Q: How can a binder grip exposed hydrophobic side chains that sit among charged ones? That is the problem on plasmid stabilization system protein ParE from Methylophilus rhizosphaerae, where the site spans helices and a strand. The binder is a nanobody, numbered sequentially rather than by an antibody scheme.

The target sequence is: MQVIFTQGAIDDLSDLKQSLKPELWKTTKKELEDKLKFIEKNPLAQPVPLELQDINSDFRQGLTRYCRIIYEVVEDNIYIYLICNQARDLNAVFFRRMSQHKI

The starting nanobody is: QVQLVESGGGLVQPGGSLRLSCAASGFTTRDFTIAWFRQAPGKEREGVSWLLAVLDSTTYVDSVKDRFTISRHNANNTVYLQMNMLKPEDTAIYYCAAGRVVSLDYPKVKFDYWGQGTQVTVSS

Structure prediction before any mutation:
């Protein structure tokens, strides 16, 4: 099973890298890598985000200290749709991403 | 059209160095995983190194660790493989590959784009 970044997720990572101080980016990068390894091996172990439960979403959430990763398992692939700061309002960020159709 | 073009291969003595280049067009290397593979005569193609640029993440197979360095140059959209302390067992055709795949447990990874390969020969 493969982890695949959408263009939106690539853009999210680039934005995080540009916006964070180097020492915080180093920590954030390490935590993201570790979580992505966990997701790759255990894709169905992560919960549906609370904010999306009411819309019957197939999306799952992986958390790090500072970020959340929103992904979906589709057949043999794990698609990473969104990577954002945990402090952000997921409803606002998620619905903005979906209205842009960046998949 | 996406295209990957390798260069920099050649004949070198054991202990020598070579720098391979993978020039990309049709996409930015920032947005992709770029990997080097090699295939020795009579052997299956094997992964050597990969770079996930958005994470500044690099990985190497154990046999080349500390001898090879993968890097990326923003201005020319090119990924490099610096190969030092070369050994006869490094002799192979080296291929550059690109995909959006983030498999940190190397290697049933399917890359979408491949170069034509460049020959590296390490011989005394």

A: It has to cover the nonpolar surface while accommodating the charges. At the start, CDR1 lies against ParE Ile10, Asp11 and Ser14, CDR2 reaches Phe5, Leu13, Lys17 and Glu33, and CDR3 meets Phe5, Leu36 and Glu40. All structures and outcomes here are computed predictions, untested by experiment.

Q: What does L55Y+R100E do?

A: In CDR2, Leu55 rests on ParE Leu13, while Arg100 in CDR3 has no stable partner. The pair is predicted to diminish binding sharply. No reliable placement emerges, so the bulkier ring, the charge reversal or both could be responsible. The starting nanobody remains the parent sequence, the best so far and the base for further mutations.

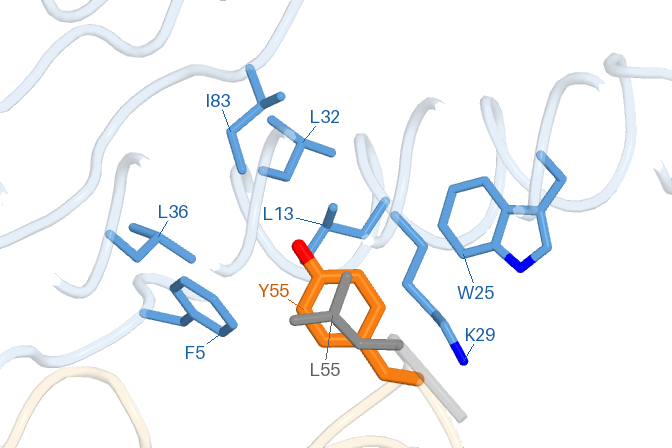
L55Y is overlaid on the parent pose near ParE Phe5, Leu13 and Lys29, with the old side chain gray, the new one orange and target residues blue. Each close-up shows one of several predicted models, with close polar atoms joined by dashes; the text goes by what most predictions agree on, which may be fewer bonds.

Q: And D31G+L104W?

A: Asp31 in CDR1 contacts ParE Ile10, and Leu104 in CDR3 contacts ParE Leu36. Computed binding goes up, and this becomes the parent sequence. Trp104 spreads over target Glu33, Leu36, Lys37 and Glu40, hydrogen bonding to Glu33 and, through its backbone, to Glu40. Gly31 only grazes ParE Ile10, Val54 gains ParE Phe5, and Asp105 no longer crowds the like charge of ParE Glu40. An indole plausibly suits this mixed patch by offering a broad face and a hydrogen bond donor, though Gly31 may contribute too.

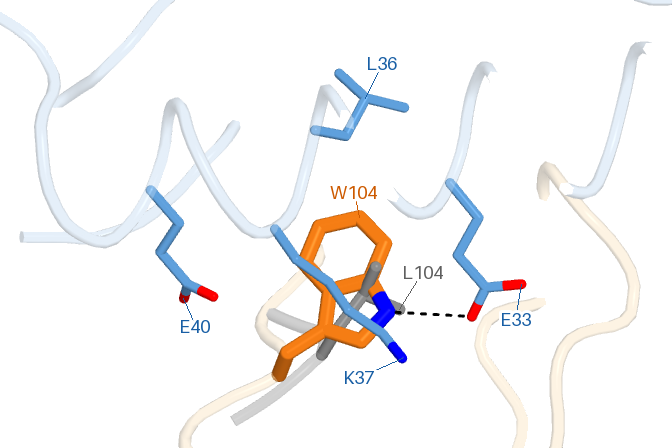
L104W is shown with ParE Glu33, Leu36, Lys37 and Glu40.

Q: How does V54M+S103L fare?

A: Val54 in CDR2 sits against ParE Phe5 and Ile10, and Ser103 in CDR3 hydrogen bonds to ParE Glu40. This design is predicted to bind far worse. Its position is uncertain, but leucine cannot supply a hydroxyl, and methionine may be too long for the valine's space.

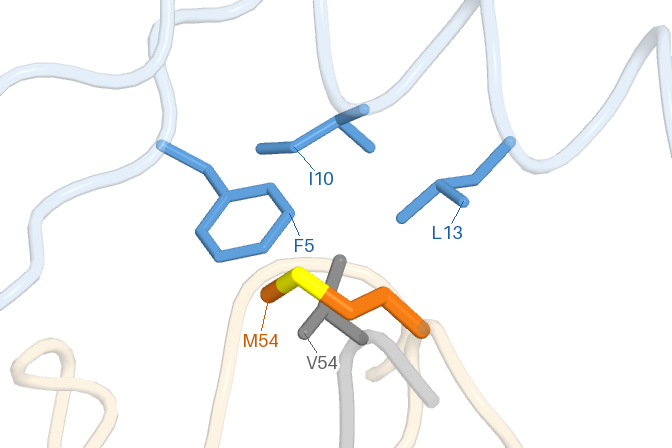
V54M appears beside ParE Phe5, Ile10 and Leu13.

Q: What about smaller side chains, with V54A+D56S?

A: Val54 covers ParE Phe5 and Ile10, while Asp56 in CDR2 just brushes ParE Lys29. Computed binding goes down steeply, leaving no dependable contacts to inspect. Alanine may cover too little hydrophobic surface, and serine removes a negative charge near a target lysine.

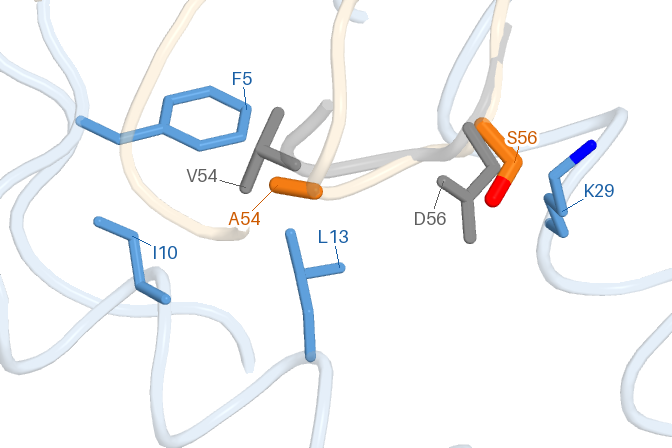
V54A+D56S is drawn with ParE Phe5, Ile10, Leu13 and Lys29.

Q: What happens with S57N+W104Q?

A: Ser57 in CDR2 hydrogen bonds to ParE Glu33, and Trp104 lies along the same target helix, from Glu33 to Glu40. The combination is predicted to be very damaging. The complex is poorly defined, perhaps because glutamine can donate a hydrogen bond but lacks the indole's packing surface.

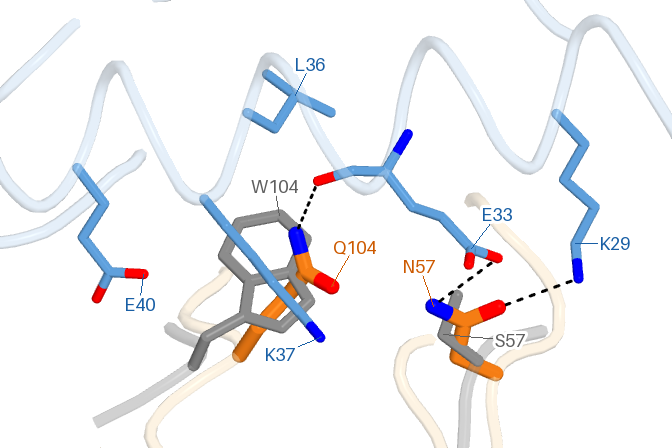
S57N+W104Q is shown near ParE Glu33, Leu36, Lys37 and Glu40.

Q: And V102M+D105R, both in CDR3?

A: Val102 pairs its backbone with that of ParE Val3 and nestles against target Val3 and Phe5. Asp105 hardly reaches ParE Glu40. The modelled interface deteriorates badly, with no clear docking arrangement. Arginine near a glutamate looks attractive, but any benefit may be outweighed by losing valine, whose branched shape favors strand pairing.

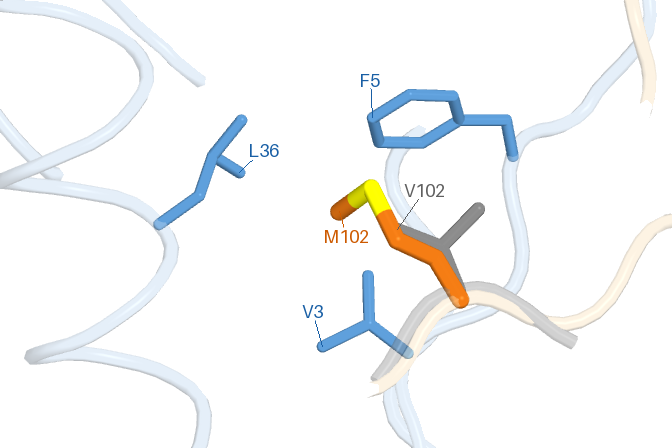
V102M appears with ParE Val3, Phe5 and Leu36.

Q: What comes of D56Y+S103G?

A: Asp56 lightly touches ParE Lys29, and Ser103 bonds to ParE Glu40. Predicted binding is much worse, and the geometry is unresolved. Glycine removes the hydroxyl and may loosen CDR3, while tyrosine replaces a small acid with a large ring near target lysines.

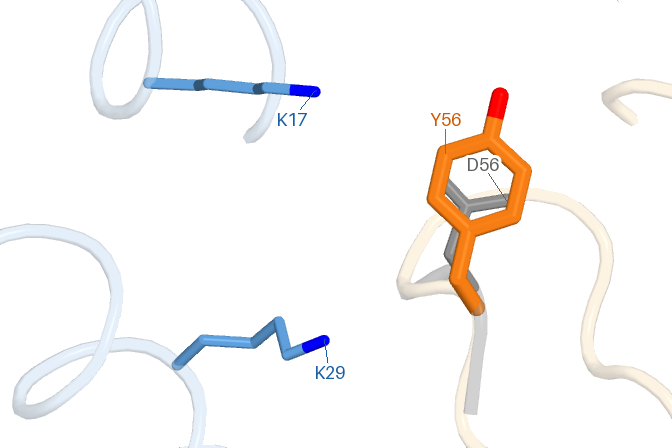
D56Y is overlaid on the parent pose beside ParE Lys17 and Lys29.

Q: How about L52R+D105S?

A: Leu52 in CDR2 has no persistent contact in the parent sequence, and Asp105 skims ParE Glu40. These mutations are predicted to boost binding greatly, and both are carried forward. Ser105 hydrogen bonds to that glutamate through its side chain and backbone, while Arg52 finds no steady partner. Elsewhere, Arg100 gains backbone pairing with ParE Phe5 and contact with ParE Ile10, and Leu55 reaches that phenylalanine as Val54 leaves it. Hydrogen bonds from Arg30 to ParE Ser14 and from Ser103 to ParE Glu40 disappear. Offering a hydroxyl instead of an acid to a glutamate is a likely advantage, but its share cannot be separated from that of Arg52.

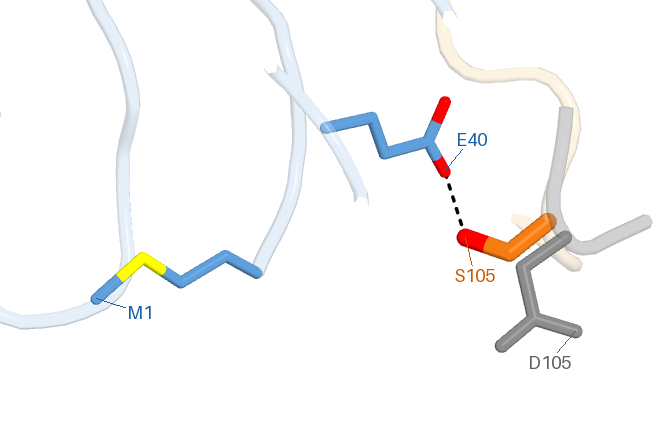
D105S is drawn with ParE Met1 and Glu40.

Q: What does L55V+V109I do to that parent sequence?

A: Leu55 contacts ParE Phe5, Leu13 and Glu33, and its backbone bonds to ParE Lys29. Val109 in CDR3 grazes ParE Gln2. Computed binding drops a long way. There is no trustworthy pose, but the shorter valine may fail to span the surface that leucine covers.

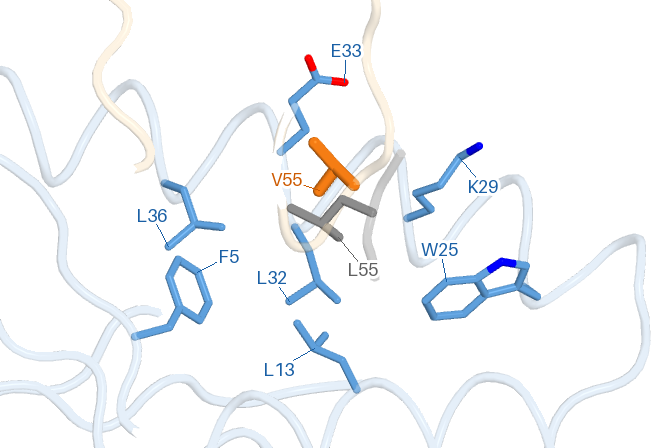
L55V is shown among ParE Phe5, Leu13, Lys29 and Glu33.

Q: And V54I+L55V?

A: Val54 rests on ParE Ile10 and Leu13, beside the patch that Leu55 covers. The design is predicted to bind much worse and has no settled orientation. Together these mutations merely move one carbon between neighbors, which suggests that shape matters here beyond overall hydrophobicity.

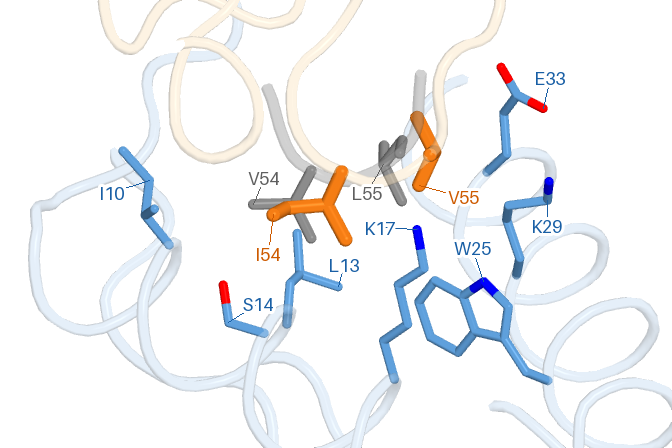
V54I+L55V appears near ParE Ile10, Leu13, Lys29 and Glu33.

Q: What is the result of R100V+W104Y?

A: Arg100 pairs with the backbone of ParE Phe5, hydrogen bonds to target Gln7 and touches target Ile10. Trp104 covers ParE Glu33, Leu36 and Lys37. The change is predicted to be severely damaging, and the new contacts cannot be read reliably. Valine lacks arginine's reach and polar tip, and tyrosine may cover the helix less well.

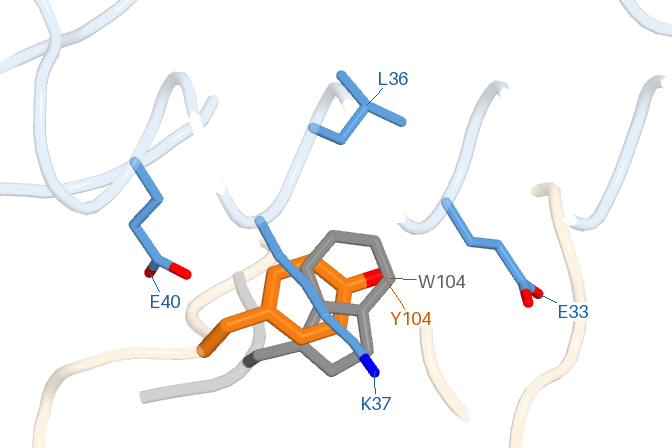
W104Y is drawn against ParE Glu33, Leu36, Lys37 and Glu40.

Q: How does D56L+S103L compare?

A: In this parent sequence, Asp56 forms a salt bridge with ParE Lys17, and Ser103 bonds to the backbone of ParE Val3. Computed binding goes down heavily, without a convincing complex. Leucine side chains can make neither polar interaction, which may explain the loss.

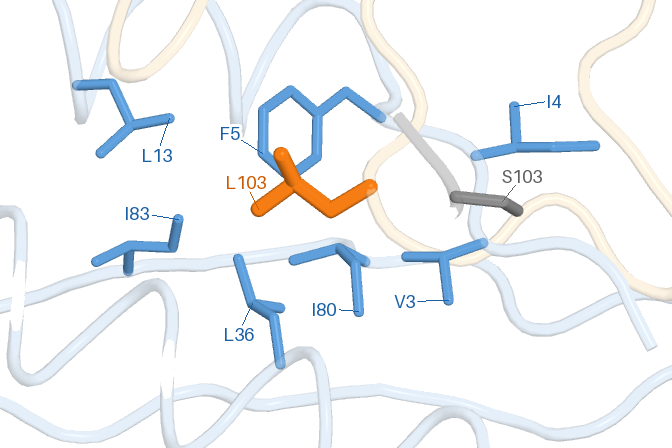
S103L is overlaid on the parent pose near ParE Val3, Ile4 and Phe5.

Q: What about S57N+V101I?

A: Ser57 bonds to ParE Glu33, and Val101 in CDR3 lies loosely along target Gln2, Val3 and Ile4. The pair is predicted to diminish binding greatly, and its placement is unclear. Both designs containing Asn57 fare poorly, hinting that the short serine fits best, although neither isolates that mutation.

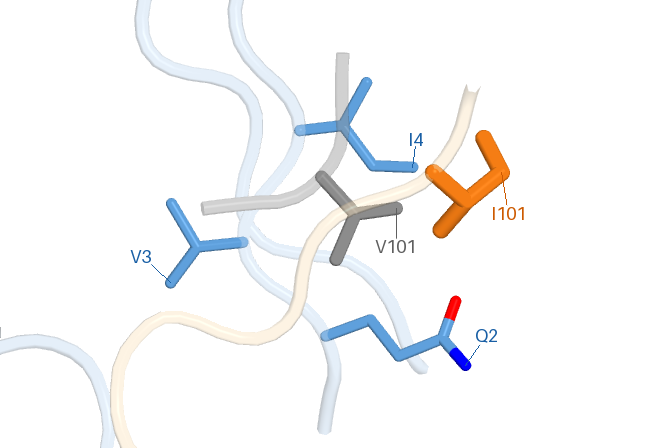
V101I appears alongside ParE Gln2, Val3 and Ile4.

Q: And V54P+W104F?

A: Val54 meets ParE Ile10 and Leu13, while Trp104 lies over ParE Glu33, Leu36 and Lys37. The modelled interface deteriorates markedly, and no binding mode stands out. Proline may distort CDR2, and phenylalanine offers a smaller ring with no hydrogen bond donor.

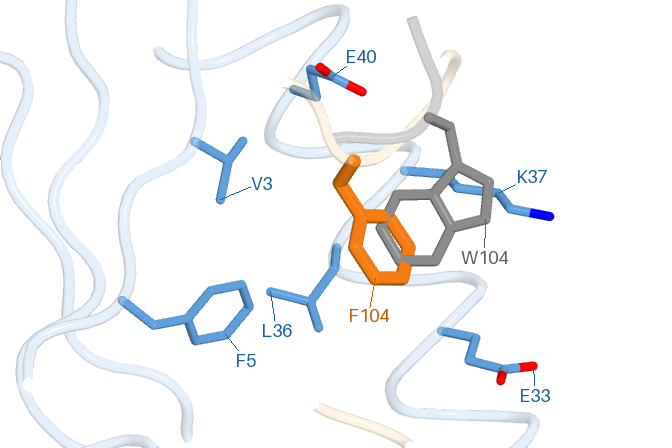
W104F is shown with ParE Glu33, Leu36, Lys37 and Glu40.

Q: What follows from A53V+Y106V?

A: Ala53 in CDR2 has only glancing contact with ParE Phe5 and Ile10, and Tyr106 in CDR3 has no consistent partner. The pair is predicted to be advantageous and joins the parent sequence. Neither valine steadily touches the target, but the nanobody shifts. Arg30 in CDR1 now leans on ParE Ile10 and hydrogen bonds to its backbone and to ParE Ser14, while Leu55 loses its packing against target Phe5, Leu13 and Glu33. The contacts do not clearly explain the gain, which may come indirectly through loop shape.

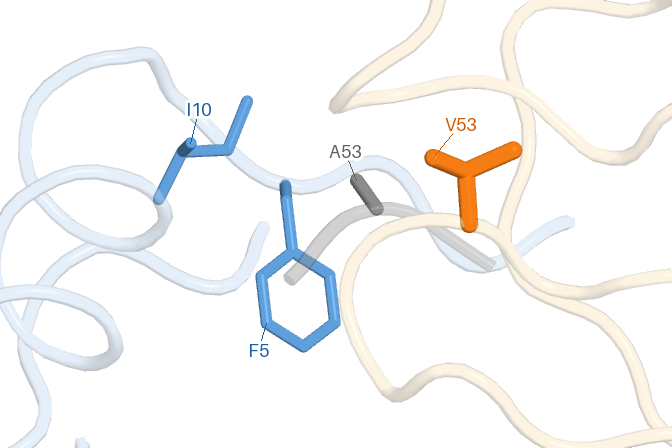
A53V is drawn near ParE Phe5 and Ile10.

Q: How does V54P+S105D turn out?

A: Val54 now contacts ParE Phe5, Ile10 and Leu13, and the Ser105 backbone bonds to ParE Glu40. This design is predicted to bind far worse. Pro54 keeps target Phe5 and Leu13 but loses Ile10, and Asp105 scarcely meets the glutamate. Binder Arg30 and Arg100 lose hydrogen bonds, although Leu55 gains packing on ParE Leu13, Leu32 and Glu33. Renewed repulsion between acids and a constrained CDR2 are both plausible causes.

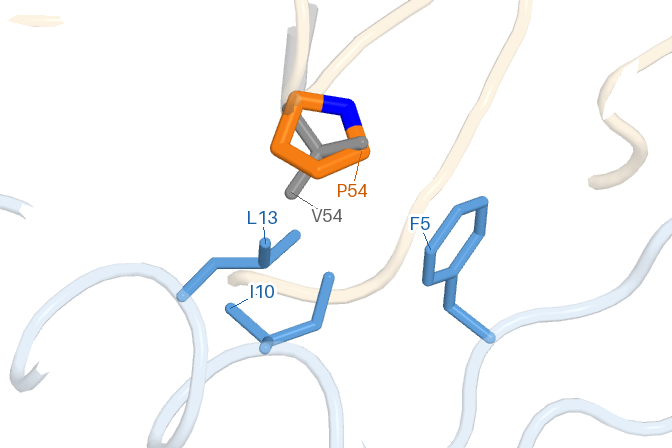
V54P appears with ParE Phe5, Ile10 and Leu13.

Q: Which design comes out best overall?

A: The one carrying D31G+L52R+A53V+L104W+D105S+Y106V, which is predicted to bind far better than the start and has a confidently modelled interface.

Its sequence is: QVQLVESGGGLVQPGGSLRLSCAASGFTTRGFTIAWFRQAPGKEREGVSWLRVVLDSTTYVDSVKDRFTISRHNANNTVYLQMNMLKPEDTAIYYCAAGRVVSWSVPKVKFDYWGQGTQVTVSS

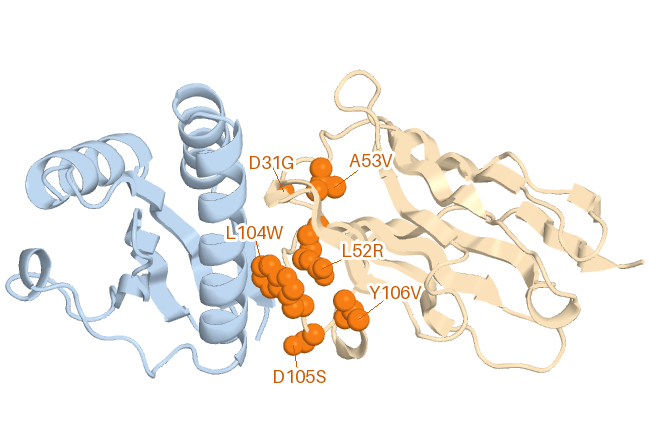
The whole final complex shows ParE in pale blue and the nanobody in pale orange, with side chains that differ from the start as orange spheres.

Q: So what does this target want from a binder?

A: The predictions favor a CDR3 that grips both strand and helix. Arg100 and Val102 hydrogen bond to the ParE backbone at Phe5 and Val3, Trp104 lays a large aromatic ring across target Glu33, Leu36 and Lys37, and the small, neutral Ser103 and Ser105 bond to ParE Glu40. In CDR2, they favor compact, hydrophobic Val54 against target Phe5, Ile10 and Leu13, Leu55 with its backbone bonded to ParE Lys29, and the Ser57 hydroxyl at ParE Glu33. From CDR1, the long, polar Arg30 holds target Ile10 and Ser14.

They disfavor designs that return an acid to binder position 105, shrink Trp104, reshape Val54 or Leu55, or replace Asp56, Ser57 or Ser103. Because the mutations all come in pairs, each preference at a single position remains an inference.